Target, the bacterial twitching motility response regulator PilH: MAAIHTVLIADDSDTQLLHLKSILEAAGYQTITANSGNEAISLSQTLSPDAIMLDIVMEDGDGYKACRTIKKNPETINTPIIMVSSKSNPVDKQWARQLGATDYIVKPYENSEVLEKLQAI

Starting antibody Fv (VH and VL): VH: QVQLVQSGAEVKKPGSSVKVSCKASGGTFSNSAISWVRQAPGQGLEYLGEVFPIFDVTNYNKKFKGRVTITADKSTSTAYMELSSLRSEDTAVYYCARHGISDSGKIIPFAYWGQGTMVTVSS VL: DVVMTQSPLSLPVTLGQPASISCRSSQSRLASQLPLGLNWFQQRPGQSPRRLIYKASNRASGVPDRFSGSGSGTDFTLKISRVEAEDVGVYYCMQIPLLPFTFGQGTKLEIK

Folding the sequences together gives this model.
């Protein structure tokens, strides 16, 4: 089993970041936080997280661009990315998969759902 | 091995702009960030920002209030930092830097640095 | 912005003796993240910075084993077990977990 220990989470809402951070840290994960897609790209490269959780709707649609950019970089292409979004229709999920996302979580989510998705990696 | 070679020293007037180049050789240019750091005479190091050449992703230190623009040209393996509306406080050595990769494939932040470019802003 | 505070700022040392430089973050909420991205650099007179330590405790390739990094939470230390003449210069810590990346003020190491 590849061990996921360090998770990068990205959301432009401090409240949502702190909420997700608390879920992950209570389950024993280390977290790295980013407030934008561009920050997530930078930190994915410099801190080498084991997995990444990206909110899709950040100012100017940053989550999709972040996913695409991370998956085009050889140093980060293999890092699993879980997209997090209030959008639930199949087109949005398919687009995330085409950009290289590993999985997708629809808001609002249960704590167990977050943990199950990380464990399924 | 990665080498970063920067353009030569510049003397500029207040209110003008400067564009410093950083040419990379060895290693992969197109996918890794090129960062810029400056050092005023007798002072410490200050991060300006970075560019990921793919998709023009940038992060800037907001201290510079949009005066800094960092770009990359993949065809020449060259990054550029342009600082506009120059002030005397911008007199500094400007460095470019890149990350490295360890033997185990882990990223080593800021492993390679250019030689520095002195920019002097004087009336 | 995260402030990284180094101590001491000036460090005169006798050749062959140990040296120790402290680096501390202004933001305690970063305690779990800082070890992932706490770096140390050496800048010899007239030269570009040179990486010494990444991820708080990992020596970079080509760095002598007399250099070591340690620490956790928001408090970190660079140690030189036996100072040599070539170690003269300014030492900087740098934090990466939060943009913009920030450096400590620097510690000038000199031989007594």

The site on PilH centres on a helical face running from N38 to L47. On one side, the heavy chain reaches a second helix (R68, T69, K72) and the loop after it (N73 to E75). On the other, the light chain meets a strand at Q30 and I32. Binder residues carry H: or L: for the heavy or light chain, target residues have no prefix, and numbering runs sequentially along each chain rather than by an antibody scheme. All structures and outcomes here are computed, and none has been measured.

Round 1 makes the change L:P97V in CDR-L3, where the proline rests against L47. It is predicted to stabilize the complex greatly relative to the start. Valine keeps the L47 contact, while L:S32 in CDR-L1 gains hydrogen bonds to K21 and E25. The heavy chain shifts too: H:F55 trades R68 for N73, H:I54 leaves K72 and H:H99 leaves T46. Removing the rigid proline may let the light-chain loops settle better while keeping a hydrophobic partner for L47. The change is carried forward.

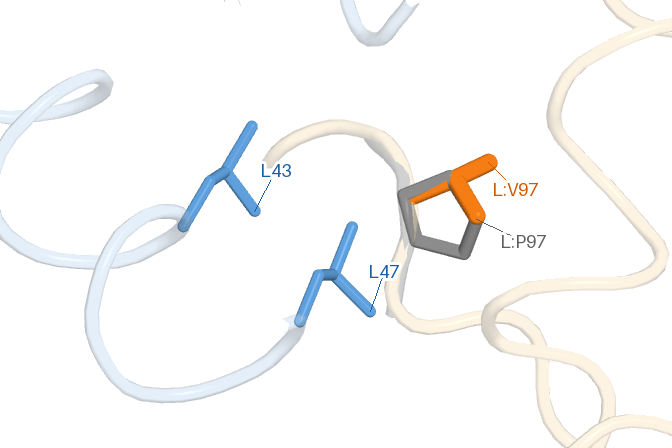
L:P97V beside L43 and L47, with the old side chain in gray, the new one in orange and target residues in blue. Each close-up shows one of several predicted models, with close polar atoms joined by dashes; the discussion ignores those that don't recur across predictions.

Round 2 tries H:H99V in CDR-H3, replacing a histidine that lies against Q45. Compared with the best design so far, this is predicted to destabilize the complex, and it is dropped. Valine still touches Q45, but neighbouring contacts rearrange, with H:N31 losing Q45 and P74 as H:S32 bonds to Q45. A short, branched side chain may support the surrounding loops less well than the histidine ring.

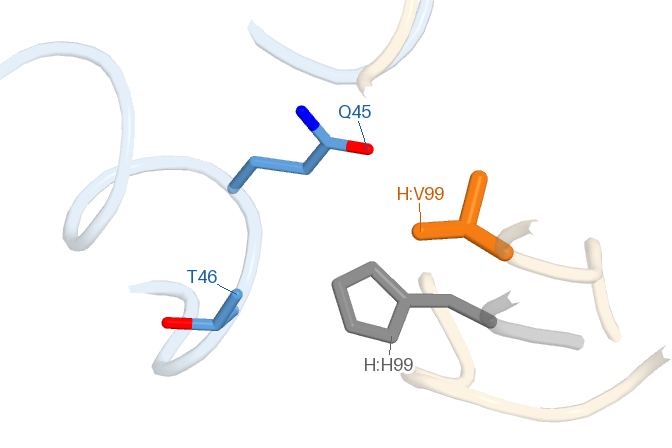
H:H99V with target residues Q45 and T46.

Round 3 combines two changes, H:F55Y/L:L98I. The CDR-H2 phenylalanine covers T69, K72 and N73, while the CDR-L3 leucine only grazes T33 and E39. Predicted stability stays about the same, so neither is kept. Tyrosine preserves the ring contacts and adds hydrogen bonds to the backbone of K72 and N73, and isoleucine merely brushes E39. The new bonds may only repay the cost of taking polar groups out of water.

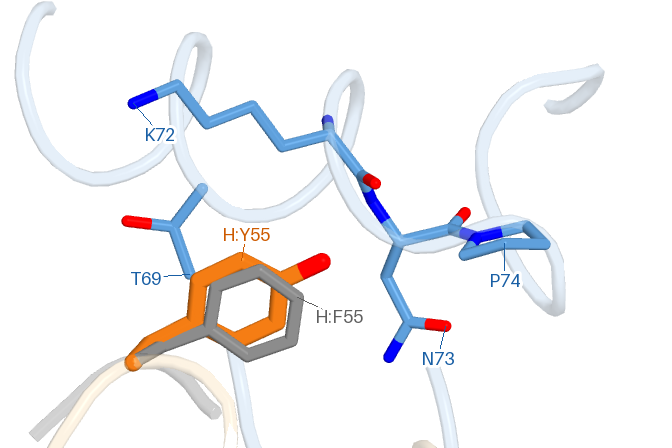
H:F55Y near T69, K72, N73 and P74.

In round 4, H:N31K/H:F55N replaces that same phenylalanine along with a CDR-H1 asparagine that touches P74 and E75 and bonds to Q45 through its backbone. The pair is predicted to destabilize the complex severely and is discarded. H:K31 gains a backbone bond to N73 but loses P74. H:N55 hydrogen-bonds to T69 but gives up K72 and N73. Losing the ring without a strong replacement interaction could be costly, as could adding positive charge near K72, but the two effects cannot be separated.

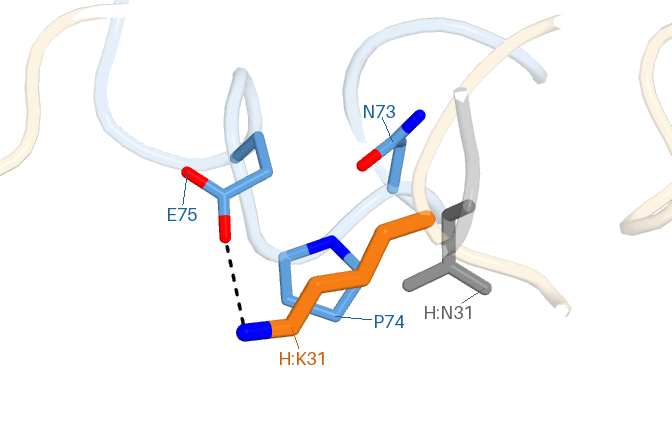
H:N31K at the target loop of N73, P74 and E75.

Round 5 tests H:N31L alone, again replacing the asparagine that meets Q45, P74 and E75. The complex is predicted to be about as stable as before, and asparagine stays. Leucine keeps P74 and bonds through its backbone to N73, while H:I107 picks up Q45 and E75. Because this position makes its hydrogen bonds through the main chain, the side-chain amide appears dispensable.

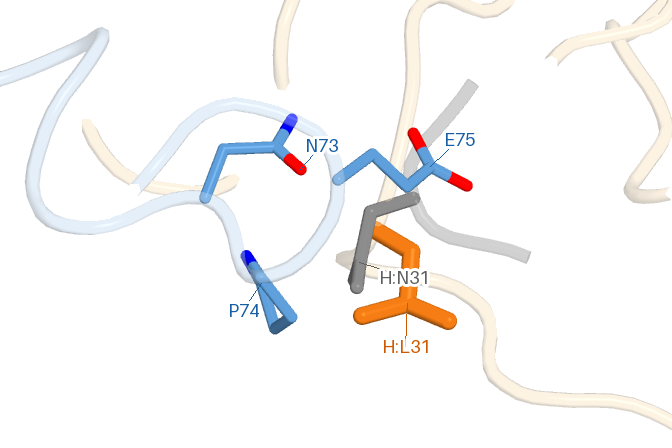
H:N31L alongside N73, P74 and E75.

Round 6 introduces H:N59T in CDR-H2, where asparagine sits against N38 and hydrogen-bonds to its backbone. The prediction is a destabilized complex, so the change is set aside. Threonine makes only glancing contact with N38 and S42, and L:L99 loses its backbone bond to E39. Although polar, threonine is probably too short to stand in for the amide.

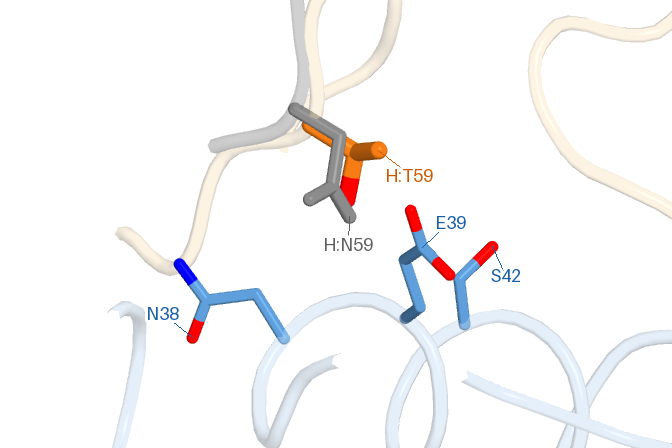
H:N59T facing N38, E39 and S42.

Round 7 applies H:F55D/L:I96L, altering the ring over T69, K72 and N73 and a CDR-L3 isoleucine that contacts T46 and L47. Together they are predicted to stabilize the complex, and both join L:P97V in the best design so far. H:D55 forms a salt bridge with K72 and a hydrogen bond to T69. L:L96 lets go of L47 but stays on T46 and adds a backbone bond to it. Charge pairing may compensate for the missing ring in a way that neutral asparagine cannot, though neither change is tested alone.

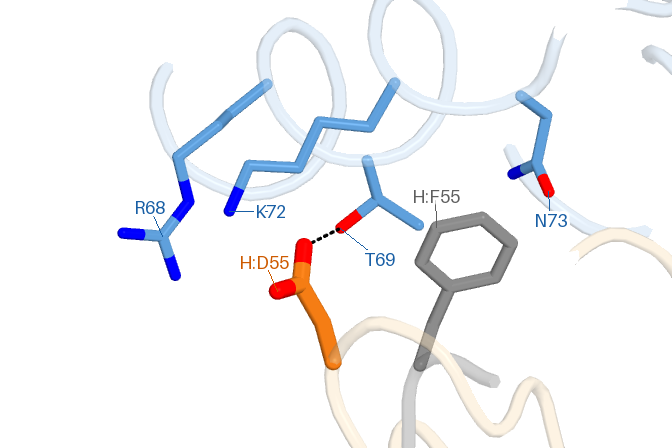
H:F55D with R68, T69, K72 and N73.

Round 8 brings H:N31T/H:I107D. At this stage the asparagine touches P74 and bonds to N73 through its backbone, and the CDR-H3 isoleucine lies against Q45 and E75. This pair is predicted to destabilize the complex greatly and is not retained. No reliable bound arrangement emerges, so there are no new contacts to interpret. Repulsion between aspartate and E75 is a plausible cause, but the threonine may also contribute.

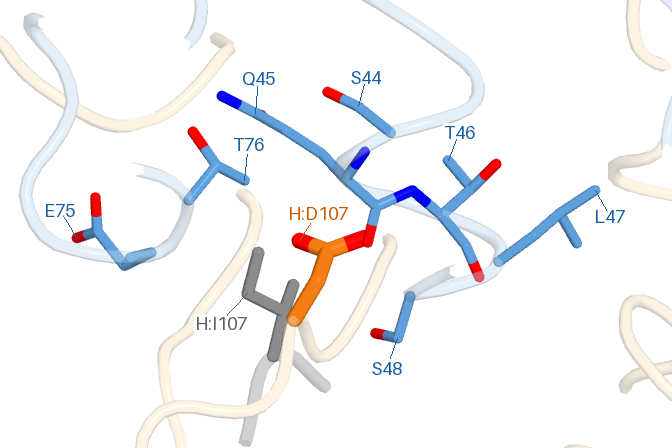
H:I107D near Q45, T46, E75 and T76, with the variant superimposed on the earlier design's pose.

Round 9 makes H:N59H, exchanging the asparagine that holds the backbone of N38. Histidine is predicted to destabilize the complex, and asparagine remains. The ring finds no lasting contact with the target, and neighbouring H:T58 loses its own backbone bond to N38. Taken with the threonine result, this suggests that the position depends on asparagine's particular reach and geometry.

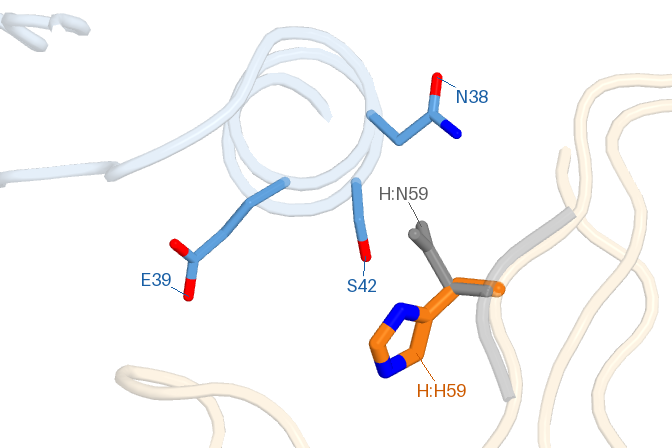
H:N59H beside N38, E39 and S42.

Round 10 adds a hydroxyl, through H:F52Y, to the CDR-H2 ring seated on I41, S42 and Q45. Predicted stability is essentially unchanged, and the change is left out. Tyrosine keeps I41 and Q45, exchanges S42 for T69 and hydrogen-bonds to N73, while L:L96 loses its backbone bond to T46. The gains and losses seem to cancel.

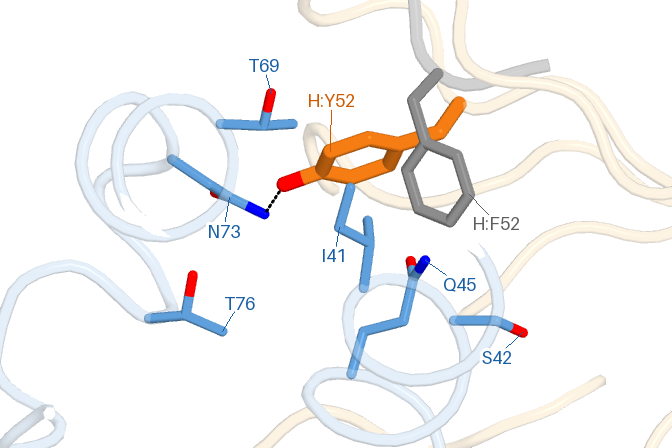
H:F52Y among I41, S42, Q45, T69 and N73.

Round 11 tries H:A33Y/L:L36T. The CDR-H1 alanine bonds to Q45 through its backbone, and the CDR-L1 leucine leans on Q30 and I32. A large destabilization is predicted, so both are dropped. H:Y33 keeps the Q45 bond, contacts I41 and S42, and bonds to the S42 backbone, while H:F52 moves off S42 toward T69 and N73. L:T36 no longer reaches I32. Crowding of H:F52, loss of hydrophobic cover on the strand, or both may be responsible.

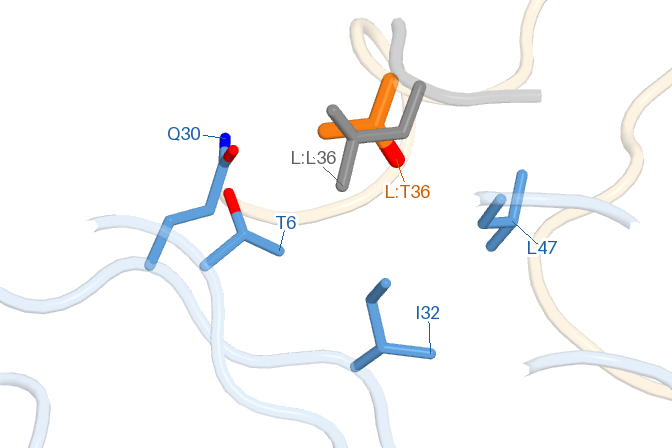
L:L36T with T6, Q30, I32 and L47.

In round 12, H:F52W enlarges the ring that lies on I41, S42 and Q45. This is predicted to destabilize the complex, and phenylalanine is kept. Tryptophan touches the same residues, but H:A33 loses its backbone bond to Q45, H:I107 leaves E75 and L:Q33 loses a bond to the T33 backbone. Despite some gains nearby, the bulkier ring probably nudges the binder into a poorer fit.

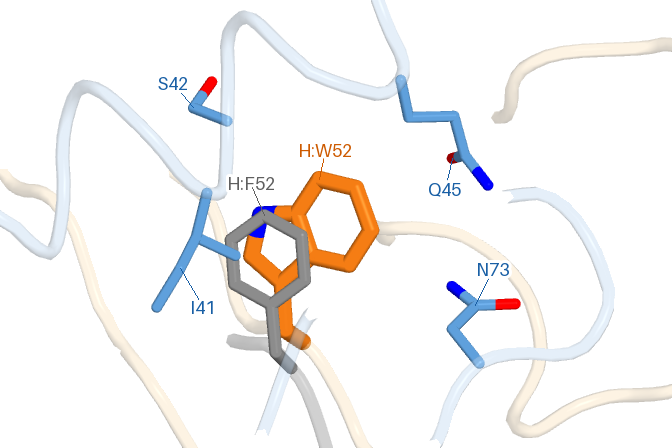
H:F52W near I41, S42, Q45 and N73.

Round 13 tests H:I54N at a CDR-H2 isoleucine that rests on K72. It is predicted neither to stabilize nor to destabilize the complex appreciably, and is not adopted. Asparagine makes no persistent target contact, H:D55 loses its bond to T69 and H:N31 regains a backbone bond to Q45. The isoleucine's contact with K72 seems to contribute little.

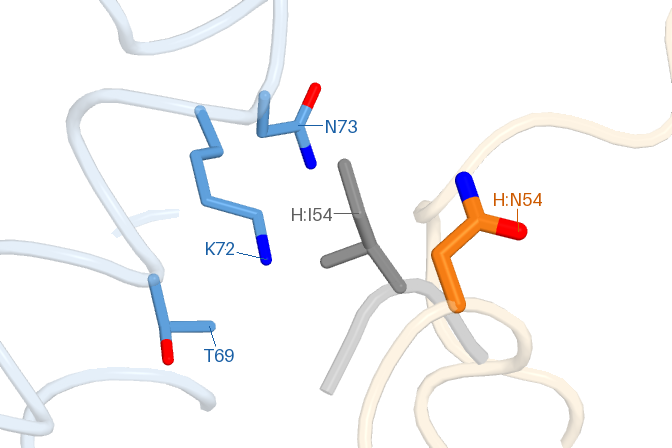
H:I54N alongside T69, K72 and N73.

Round 14 introduces L:L98R in CDR-L3, where leucine scarcely reaches E39. The change is predicted to stabilize the complex and enters the best design so far. Arginine forms a salt bridge with E39 and hydrogen-bonds to both the side chain and backbone of T33, although L:L96 loses its hold on T46. The long, positively charged side chain likely uses polar partners that leucine and isoleucine cannot, linking the target's strand and helix.

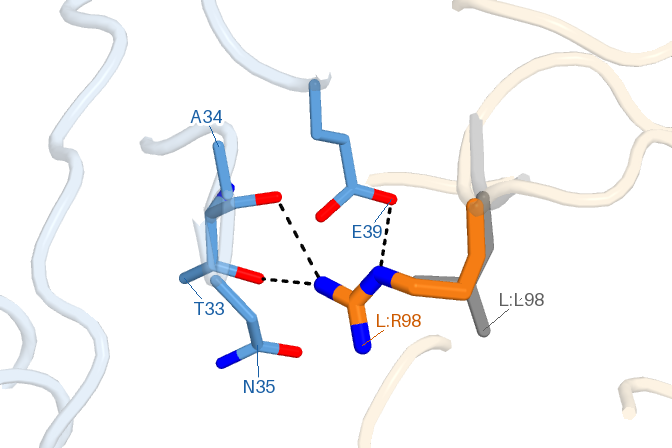
L:L98R with T33, A34, N35 and E39.

Round 15 makes H:I101V/L:R29Q. The CDR-H3 isoleucine touches E75, and the CDR-L1 arginine has only marginal contact with D14. Predicted stability holds about level, and neither change is taken forward. Valine still meets E75, glutamine has no settled partner and L:L96 recovers T46. Both positions appear peripheral enough to tolerate these replacements.

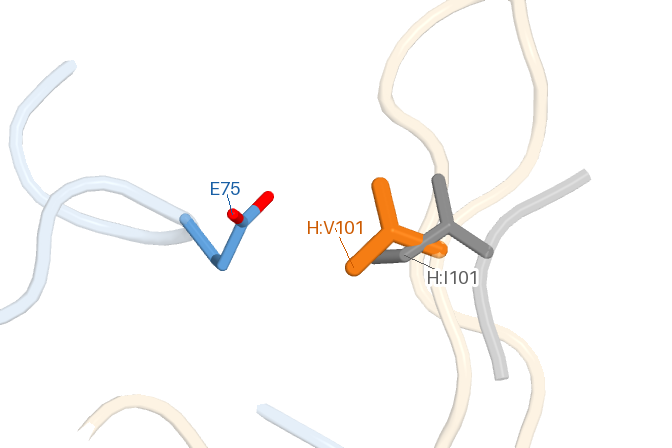
H:I101V next to E75.

The best design overall is that of round 14, which carries H:F55D/L:I96L/L:P97V/L:L98R and is predicted to form a far more stable complex than the start. Its sequence is: VH: QVQLVQSGAEVKKPGSSVKVSCKASGGTFSNSAISWVRQAPGQGLEYLGEVFPIDDVTNYNKKFKGRVTITADKSTSTAYMELSSLRSEDTAVYYCARHGISDSGKIIPFAYWGQGTMVTVSS VL: DVVMTQSPLSLPVTLGQPASISCRSSQSRLASQLPLGLNWFQQRPGQSPRRLIYKASNRASGVPDRFSGSGSGTDFTLKISRVEAEDVGVYYCMQLVRLPFTFGQGTKLEIK

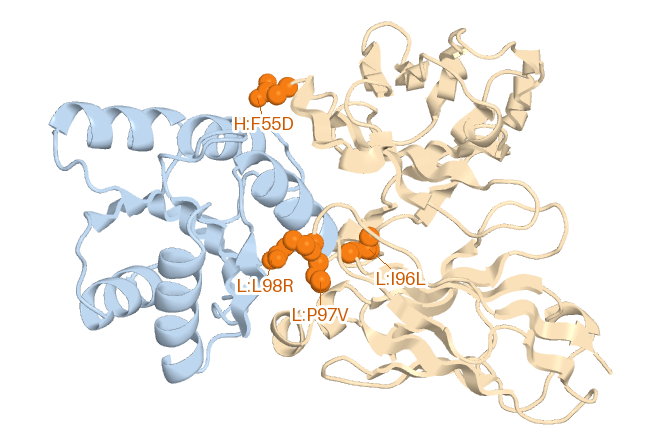
The whole final complex, with the target in pale blue, the binder in pale orange and side chains that differ from the start as orange spheres.

Against PilH, the predictions favor a closely fitted centre with complementary charges on either side. On the central helix, they favor a single aromatic ring at H:52 for I41 and Q45, asparagine at H:59 for the N38 backbone, histidine over valine at H:99, and especially valine over proline at L:97 beside L47. To the sides, they favor arginine at L:98 for E39 and T33, and aspartate at H:55 for K72, the latter seen only together with leucine at L:96. There is some latitude for leucine at H:31, asparagine at H:54 and valine at H:101.

The predictions disfavor tryptophan at H:52 and either threonine or histidine at H:59. Evidence from paired changes also argues for keeping H:33 small and L:36 and H:107 hydrophobic, and against combining lysine at H:31 with asparagine at H:55. Adding a hydroxyl to a ring that is already well seated brings new hydrogen bonds here, but no predicted gain in stability.